User: A proline at the start of a helix, right after another proline, stands out in this site on a DUF479 domain-containing protein from Ahniella. How does the starting nanobody meet it?

Target: MNHLAHFWLADADPLHRLGVALGDFWRGSVPSEWPQPLREGLAWHRRVDSLTDSHTAVVEARNRFVPPYRRYAGILLDMWCDHALARGFGERTGLDLEQFSSTYLADLRMAMGQVENWMPWPDHFLKFVAWLERDAVLPAYAAPDTIERTLAGIGRRLQRDNPLHEAWPILADRASELDDLAWIVLQDLDRGHRPGRMT

Starting nanobody, numbered sequentially along the chain: QVQLQESGGGLVQPGGSLRLSCAASGSDVSRFIMGWYRQPPGKQREWVATIPIGGVPYYADSVKGRFAISRDNAKNTVYLQMNDLKPEDTAVYYCNAHRFSKESWGQGTQVTVSS

Co-folded model of the target and the binder:
């Protein structure tokens, strides 16, 4: 799962949302002295990735990529999941994507303020949050150009030559299949987000 | 709908060179991700090289620096230049065209590297 998918699957508690956001940055065990919602958010992020990686349909979809793209199938599917979620967000969730994203980032900032005096922020996390805010990144995942630029950026940071900067046609060739996969996996992991659901 | 025919295989001594050709008909090679695969004796088919629509090629680690894939759109042909050939390169070489989640294969050309 990539950033938008993780954020959508999170509980609404600001500390839980912070824990979910930390999941790609925090290394090692979750400190027992953290507030429980924060601990649960980080654990949930890791659980979502574990459940996604072991999902039979995800494993099968990864194996259908051809070389050289197959080596990067995990990155490709994670990015497509956020693309599918962003495009279908209003219809499938009943929420406005820009409003959801603004609320999530406001909750992140509130929770960060609560823990600021003692949190040893992981490398790059503060830059990551600023990037999400500055570029309105989560709503922008609905645009193909954003996915292409993000994949190219990932590809530049990898040490071996890779096809990520030109992978869009491979993904677009499977768009209907990968959209269906994304929503099947998101629905299997959803613990209570429904169109029109009361809090 | 694309048909592929490989040629240029043969017997060559270790350290030698060969150039394989893949002639396409029924569609333009510029519309496909083009690749070369090989099947060594008694082994499964393995990937060798890919030239995507964008034209920047990719190689399996075992052939990188020795092999070069190229595409000539005017001749509707894909090439595999194989240099510094080794006995391990002995295989039937297949051309592949990929688009729309479909693959087309040639019938293959034998390359034998032996003294």
């Amino acid at each position: 799962m990539n950033h938008l998918a993780h954020f959508w699957l999170a509980d609404a508690d600001p500390l839980h949302r912070l824990g979910v956001a930390l999941g790609d940055f925090w290394r090692g065990s979750v400190p027992s002295e953290w507030p429980q919602p924060l601990r649960e958010g980080l654990a949930w992020h890791r659980r979502v990735d574990s459940l996604t990686d072991s999902h039979t349909a995800v494993v099968e979809a990864r194996n259908r990529f051809v070389p050289p793209y197959r080596r990067y199938a995990g990155i490709l599917l994670d990015m497509w999941c956020d693309h599918a979620l962003a495009r279908g967000f209003g219809e499938r969730t009943g929420l406005d994507l820009e409003q959801f994203s603004s609320t999530y980032l406001a909750d992140l900032r509130m929770a960060m303020g609560q823990v600021e005096n003692w949190m040893p922020w992981p490398d790059h996390f503060l830059k990551f949050v600023a990037w999400l805010e500055r570029d309105a990144v989560l709503p922008a995942y609905a645009a193909p150009d954003t996915i292409e630029r993000t994949l190219a950026g990932i590809g530049r940071r990898l040490q071996r030559d890779n096809p990520l900067h030109e992978a869009w046609p491979i993904l677009a060739d499977r768009a209907s299949e990968l959209d269906d996969l994304a929503w099947i996996v998101l629905q299997d992991l959803d613990r209570g987000h429904r169109p029109g659901r009361m809090t | 709908q694309v048909q592929l025919q490989e040629s240029g295989g043969g017997l060559v001594q270790p350290g030698g060179s060969l150039r394989l050709s893949c002639a396409a008909s029924g569609s333009d090679v510029s519309r496909f991700i083009m690749g070369w695969y090989r099947q060594p004796p008694g082994k499964q088919r393995e990937w060798v090289a890919t030239i995507p629509i964008g034209g920047v090629p990719y190689y399996a680690d075992s052939v990188k620096g020795r092999f070069a894939i190229s595409r000539d759109n005017a001749k509707n042909t894909v090439y595999l230049q194989m240099n510094d050939l080794k006995p391990e390169d002995t295989a039937v070489y297949y051309c592949n065209a990929h688009r729309f989640s479909k693959e087309s294969w040639g019938q293959g050309t034998q390359v034998t590297v032996s003294s």

Advisor: That proline is the target's P68, touched by the binder's W47, T50 and Y58. CDR2 also reaches the target loop carrying N162, P163 and E166, while CDR3 lies by the target's V66 and D173. Nothing here is measured in a lab: structures and outcomes alike come from computation. Each design is compared with its parent, the best design so far.

User: The binder's H98, in CDR3, rests against the target's V66. Is H98W predicted to bind more strongly or more weakly than the parent?

Advisor: More weakly, and the model cannot place it with confidence. Tryptophan may be too bulky for the space beside V66.

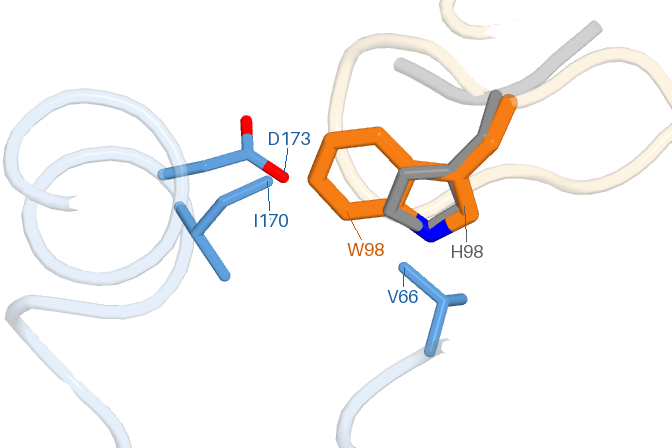
H98W near the target's V66, I170 and D173, with the old side chain gray, the new one orange and target residues blue. These views use one predicted model apiece and draw its polar contacts as dashes; the text counts only contacts that most of the models share.

User: In CDR1, I33 touches the target's I170, and in CDR3 the F100 backbone hydrogen-bonds to the target's D173. What would you anticipate from I33L with F100V?

Advisor: Essentially no predicted change, so the parent stays. L33 meets the target's Y69 instead, and V100 keeps the backbone bond, which needs no particular side chain. The binder's S101 trades its bonds to D173 for one to the target's R174.

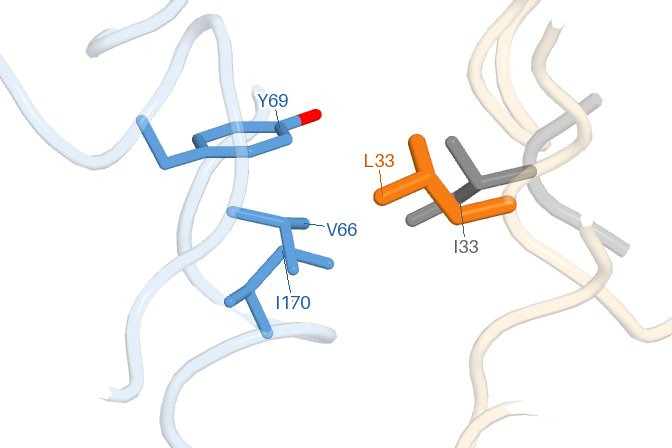
I33L with the target's V66, Y69 and I170.

User: Y58 in CDR2 lies against the target's P68, N162, P163 and E166, hydrogen-bonding to E166 and the N162 backbone. S101 bonds to D173. What consequence do Y58Q and S101K have together?

Advisor: Predicted binding becomes much weaker, with no reliable placement. Losing the ring's broad contact is a plausible cause, but the lysine could also contribute.

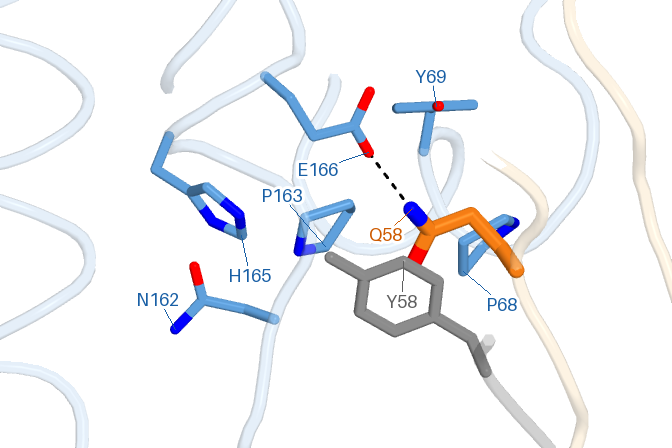
Y58Q with the target's P68, N162, P163 and E166.

User: R99 in CDR3 only grazes the target's D173. Is R99S stronger or weaker?

Advisor: Far weaker in the prediction, and its position on the target is uncertain. So light a contact does not explain this. Arginine may offer a useful positive charge near the aspartate, or support the shape of CDR3.

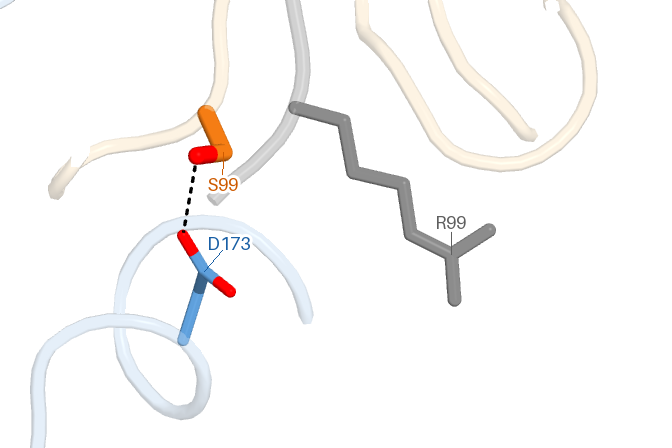
R99S with the target's D173.

User: What would you expect from H98S, at the histidine against the target's V66?

Advisor: About the same predicted binding, so H98 stays. Serine hardly reaches V66, but the binder's I33 now touches it, and S101 again switches from D173 to R174. A smaller residue seems easier to accommodate here than a larger one.

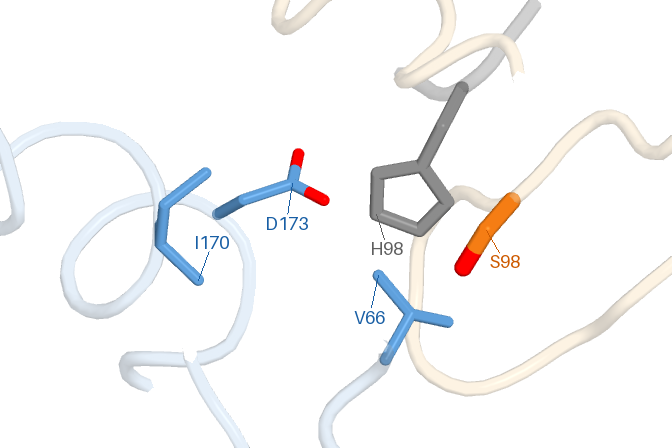
H98S with the target's V66, I170 and D173.

User: What does I33M do to binding, given the isoleucine's contact with the target's I170?

Advisor: Computed binding is unchanged, and the mutation is not kept. Like leucine, methionine meets the target's Y69 instead, suggesting that either neighbour can serve a hydrophobic side chain of this size.

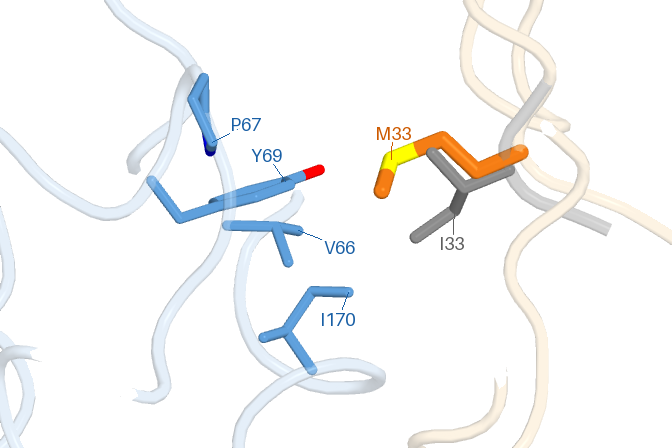
I33M with the target's V66, P67, Y69 and I170.

User: P52 in CDR2 sits against the target's E166. Is P52T stronger or weaker than the parent?

Advisor: Stronger, as predicted, and it becomes the new parent. T52 keeps the contact and adds a hydrogen bond to E166, while Y58 no longer presses against that glutamate but still bonds to it. A hydroxyl can donate to a carboxylate, which proline cannot, and that probably explains the gain.

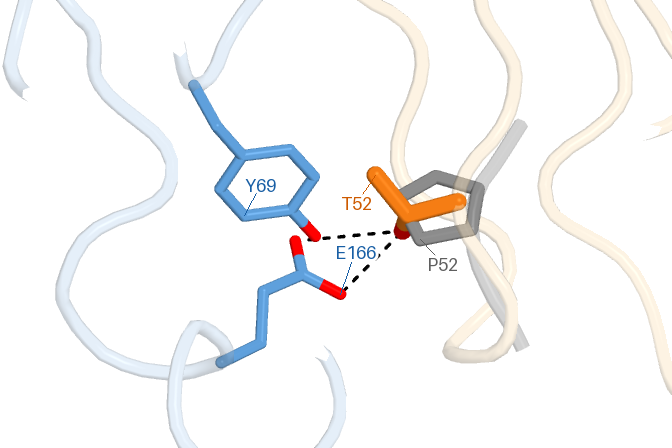
P52T with the target's Y69 and E166.

User: E103 in CDR3 just brushes the target's V66. What do you anticipate for E103W?

Advisor: Essentially no change in predicted binding, so E103 stays. Tryptophan makes fuller contact with V66, but extra hydrophobic surface here apparently earns little.

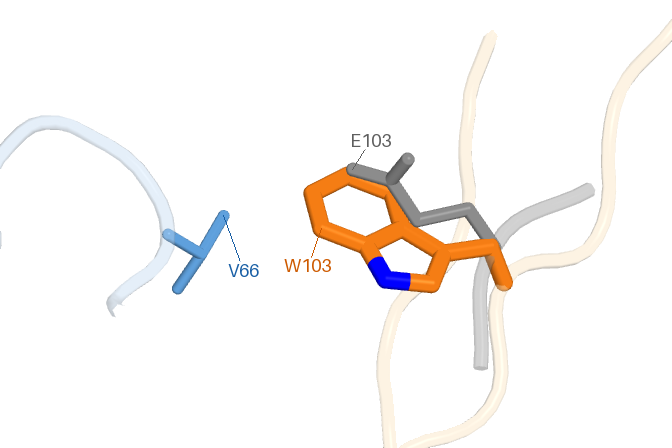
E103W with the target's V66.

User: Y58 spans the target's P68, N162 and P163, and F100 touches and bonds to D173. What follows from Y58I with F100R?

Advisor: Modelled binding becomes much weaker, with no trustworthy arrangement of the complex. Isoleucine has neither tyrosine's flat ring nor its hydroxyl, although the arginine may share the blame.

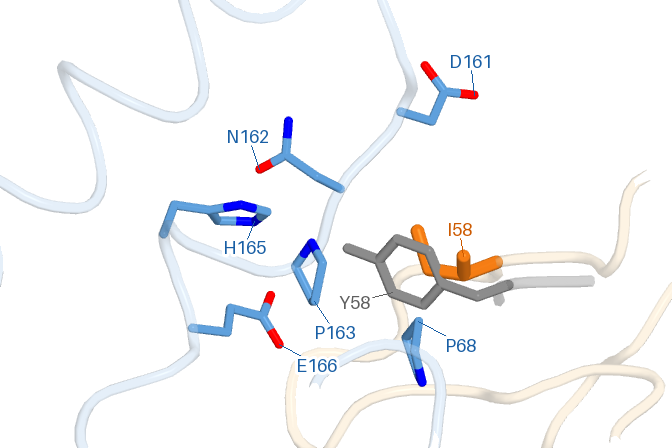
Y58I with the target's P68, D161, N162, P163 and E166.

User: Take I33V with Y58N, changing the residue against the target's I170 and the tyrosine over P68 and P163. Stronger or weaker?

Advisor: Much weaker by prediction, and the docking is uncertain. Both side chains shrink, so either or both may fall short of their partners.

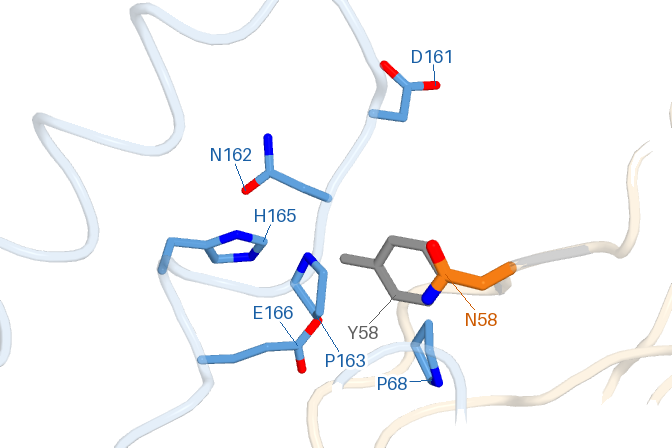
Y58N, laid onto the parent's pose, with the target's P68, N162, P163 and E166.

User: What would you expect if I33, beside the target's I170, is the only change, as I33T?

Advisor: A predicted decline. Threonine scarcely reaches I170. Since methionine is tolerated, as is leucine in its paired design, the position seems to need a reasonably large nonpolar side chain.

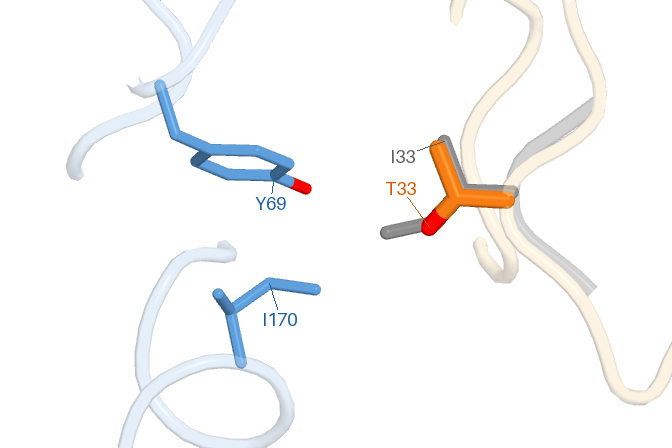
I33T with the target's Y69 and I170.

User: T50 in CDR2 touches the target's P68 and hydrogen-bonds to the P67 backbone, while the S101 backbone bonds to D173. What is the effect of T50W with S101H?

Advisor: Binding is predicted to become far weaker, and the model settles on no convincing pose. Tryptophan could crowd the prolines and would give up threonine's hydroxyl, but its effect cannot be separated from the histidine's.

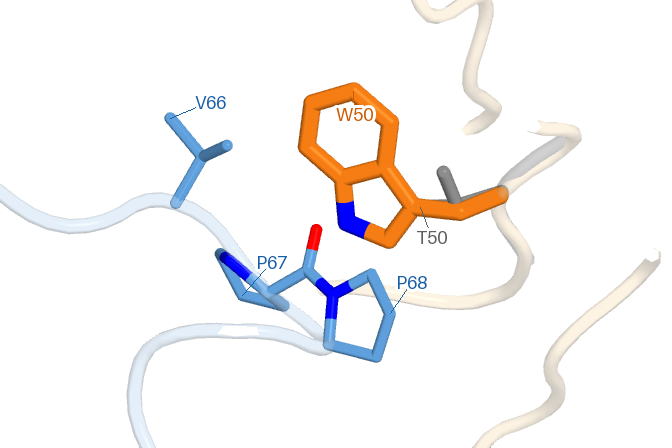
T50W, laid onto the parent's pose, with the target's V66, P67 and P68.

User: Is H98K, at the contact with the target's V66, a stronger or weaker binder?

Advisor: Far weaker in the model, without a dependable pose. Lysine would put a long, charged chain beside a nonpolar residue. Together with tryptophan and serine, this suggests that the position suits compact, largely uncharged side chains.

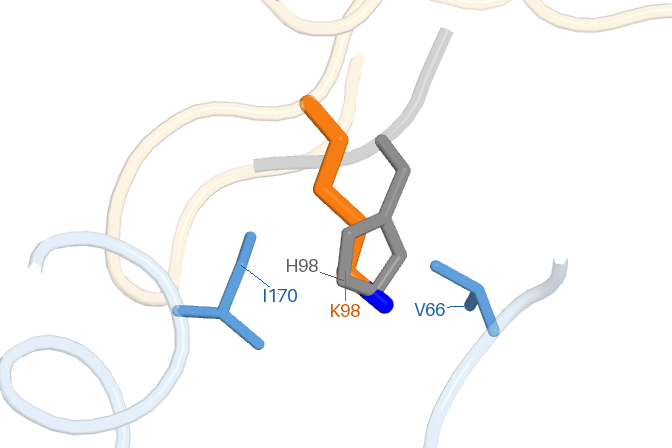
H98K with the target's V66 and I170.

User: Y58 hydrogen-bonds to the target's E166 and the N162 backbone. What would you anticipate from Y58R?

Advisor: A large predicted decline, leaving the binding pose in doubt. Arginine could in principle pair with a glutamate, but it probably cannot replace an aromatic ring fitted against the target's P68 and P163.

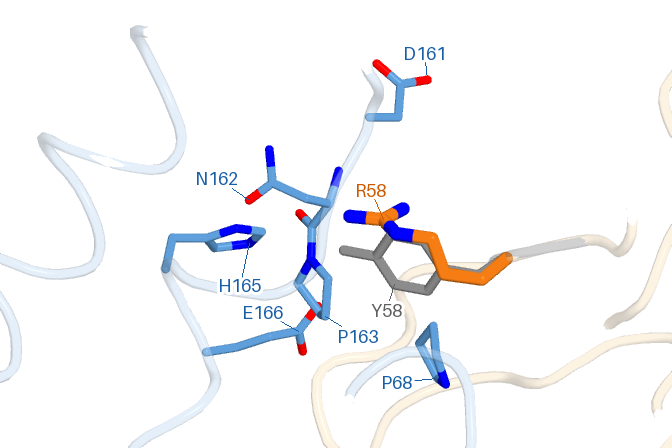
Y58R, laid onto the parent's pose, with the target's P68, D161, N162, P163 and E166.

User: V56 in CDR2 touches the target's E166, as does the hydroxyl of Y58. What consequence does V56H with Y58Q have?

Advisor: Predicted binding becomes weaker. Both new residues hydrogen-bond to the target's D161. H56 touches the target's P163 and H165, and Q58 keeps contact with P68, N162 and P163. The binder's G54 backbone gains a bond to E166, but Y58's bonds are gone and T52 no longer nestles against the glutamate. The new contacts apparently do not repay those losses.

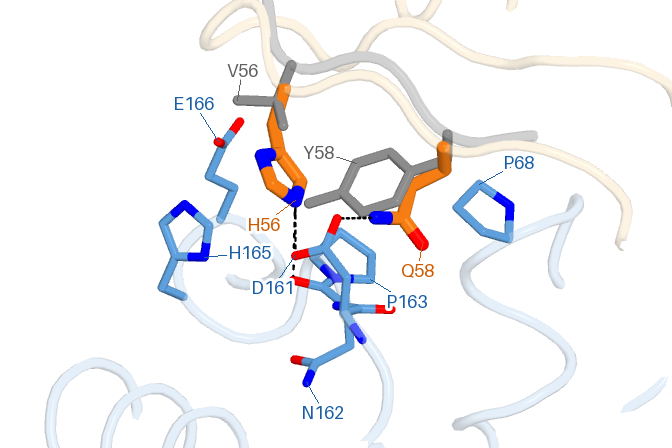
V56H and Y58Q with the target's P68, D161, N162, P163, H165 and E166.

User: And V56N alone, at that same contact with the target's E166: stronger or weaker?

Advisor: Predicted to be much stronger, and it joins P52T in the new parent. N56 stays against E166 and hydrogen-bonds to it, alongside T52 and Y58. The likely reason is that a compact amide satisfies a carboxylate that valine could only cover.

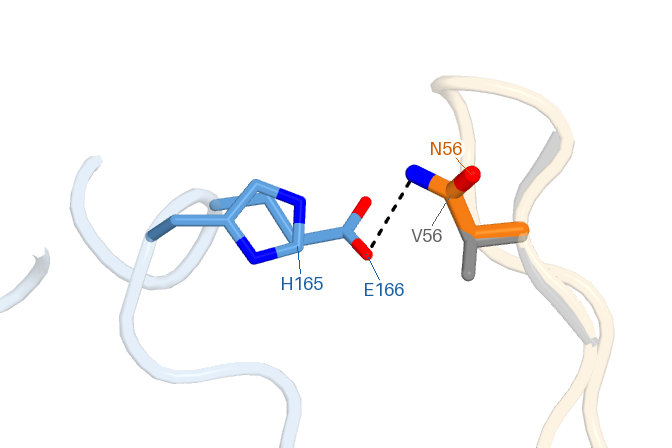
V56N with the target's H165 and E166.

User: Y58F removes just the hydroxyl from the tyrosine that bonds to the target's E166 and N162 backbone. What would you expect?

Advisor: A decline in computed binding. The ring still meets the target's P68, N162 and P163, and now D161, but the hydrogen bonds disappear. Since phenylalanine keeps its place and arginine does not, the ring probably seats the binder while the hydroxyl adds to the predicted strength.

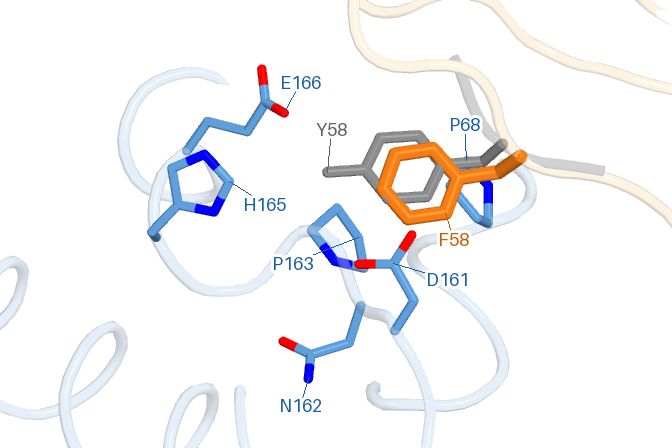
Y58F with the target's P68, D161, N162, P163 and E166.

User: F100 lies against the target's D173 and bonds to it through the backbone, and E103 brushes V66. What do F100Y and E103D do together?

Advisor: Binding is predicted to become stronger, and both are kept. Y100 and D103 make much the same contacts as before. The change lies nearby: the binder's R99 now rests against D173 and forms a salt bridge, while S101 loses its bonds there. A small CDR3 rearrangement may favor that charge pair, but neither mutation can be credited alone.

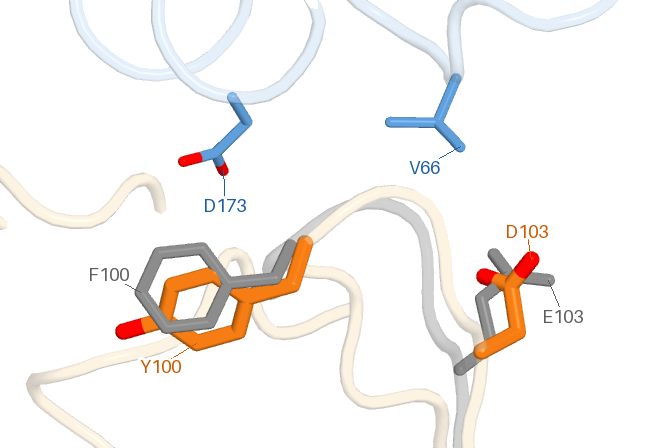
F100Y and E103D with the target's V66 and D173.

User: Which design is best overall?

Advisor: The one carrying P52T, V56N, F100Y and E103D. It is predicted to bind far better than the start, with a confidently modelled interface.

Final nanobody: QVQLQESGGGLVQPGGSLRLSCAASGSDVSRFIMGWYRQPPGKQREWVATITIGGNPYYADSVKGRFAISRDNAKNTVYLQMNDLKPEDTAVYYCNAHRYSKDSWGQGTQVTVSS

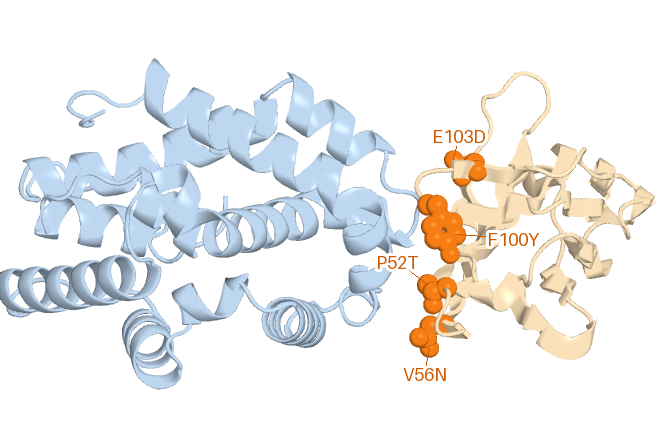
The whole final complex, with the target pale blue, the binder pale orange and the side chains that differ from the start as orange spheres.

User: So what does this target want from a binder?

Advisor: Above all, the predictions favor hydrogen-bond donors around the target's E166: threonine at binder position 52, asparagine at 56 and tyrosine at 58. That tyrosine also lays its ring over the target's P68 and P163, and every design replacing it fares worse.

They also favor arginine at binder position 99 facing the target's D173, with the backbone of 100 bonding to the same aspartate; the best design pairs Y100 with D103. Position 33 suits a sizeable hydrophobic residue near the target's I170 or Y69, and 98 a compact one beside V66. The binder's W47 and T50 cover the target's P67 and P68, and its D61 forms a salt bridge with the target's R160, though none of these is tested alone.

The predictions argue against tryptophan or lysine at binder position 98, threonine at 33, serine at 99 and any loss of the ring or hydroxyl at 58. Bulk at 50 is suspect, though seen only alongside another mutation.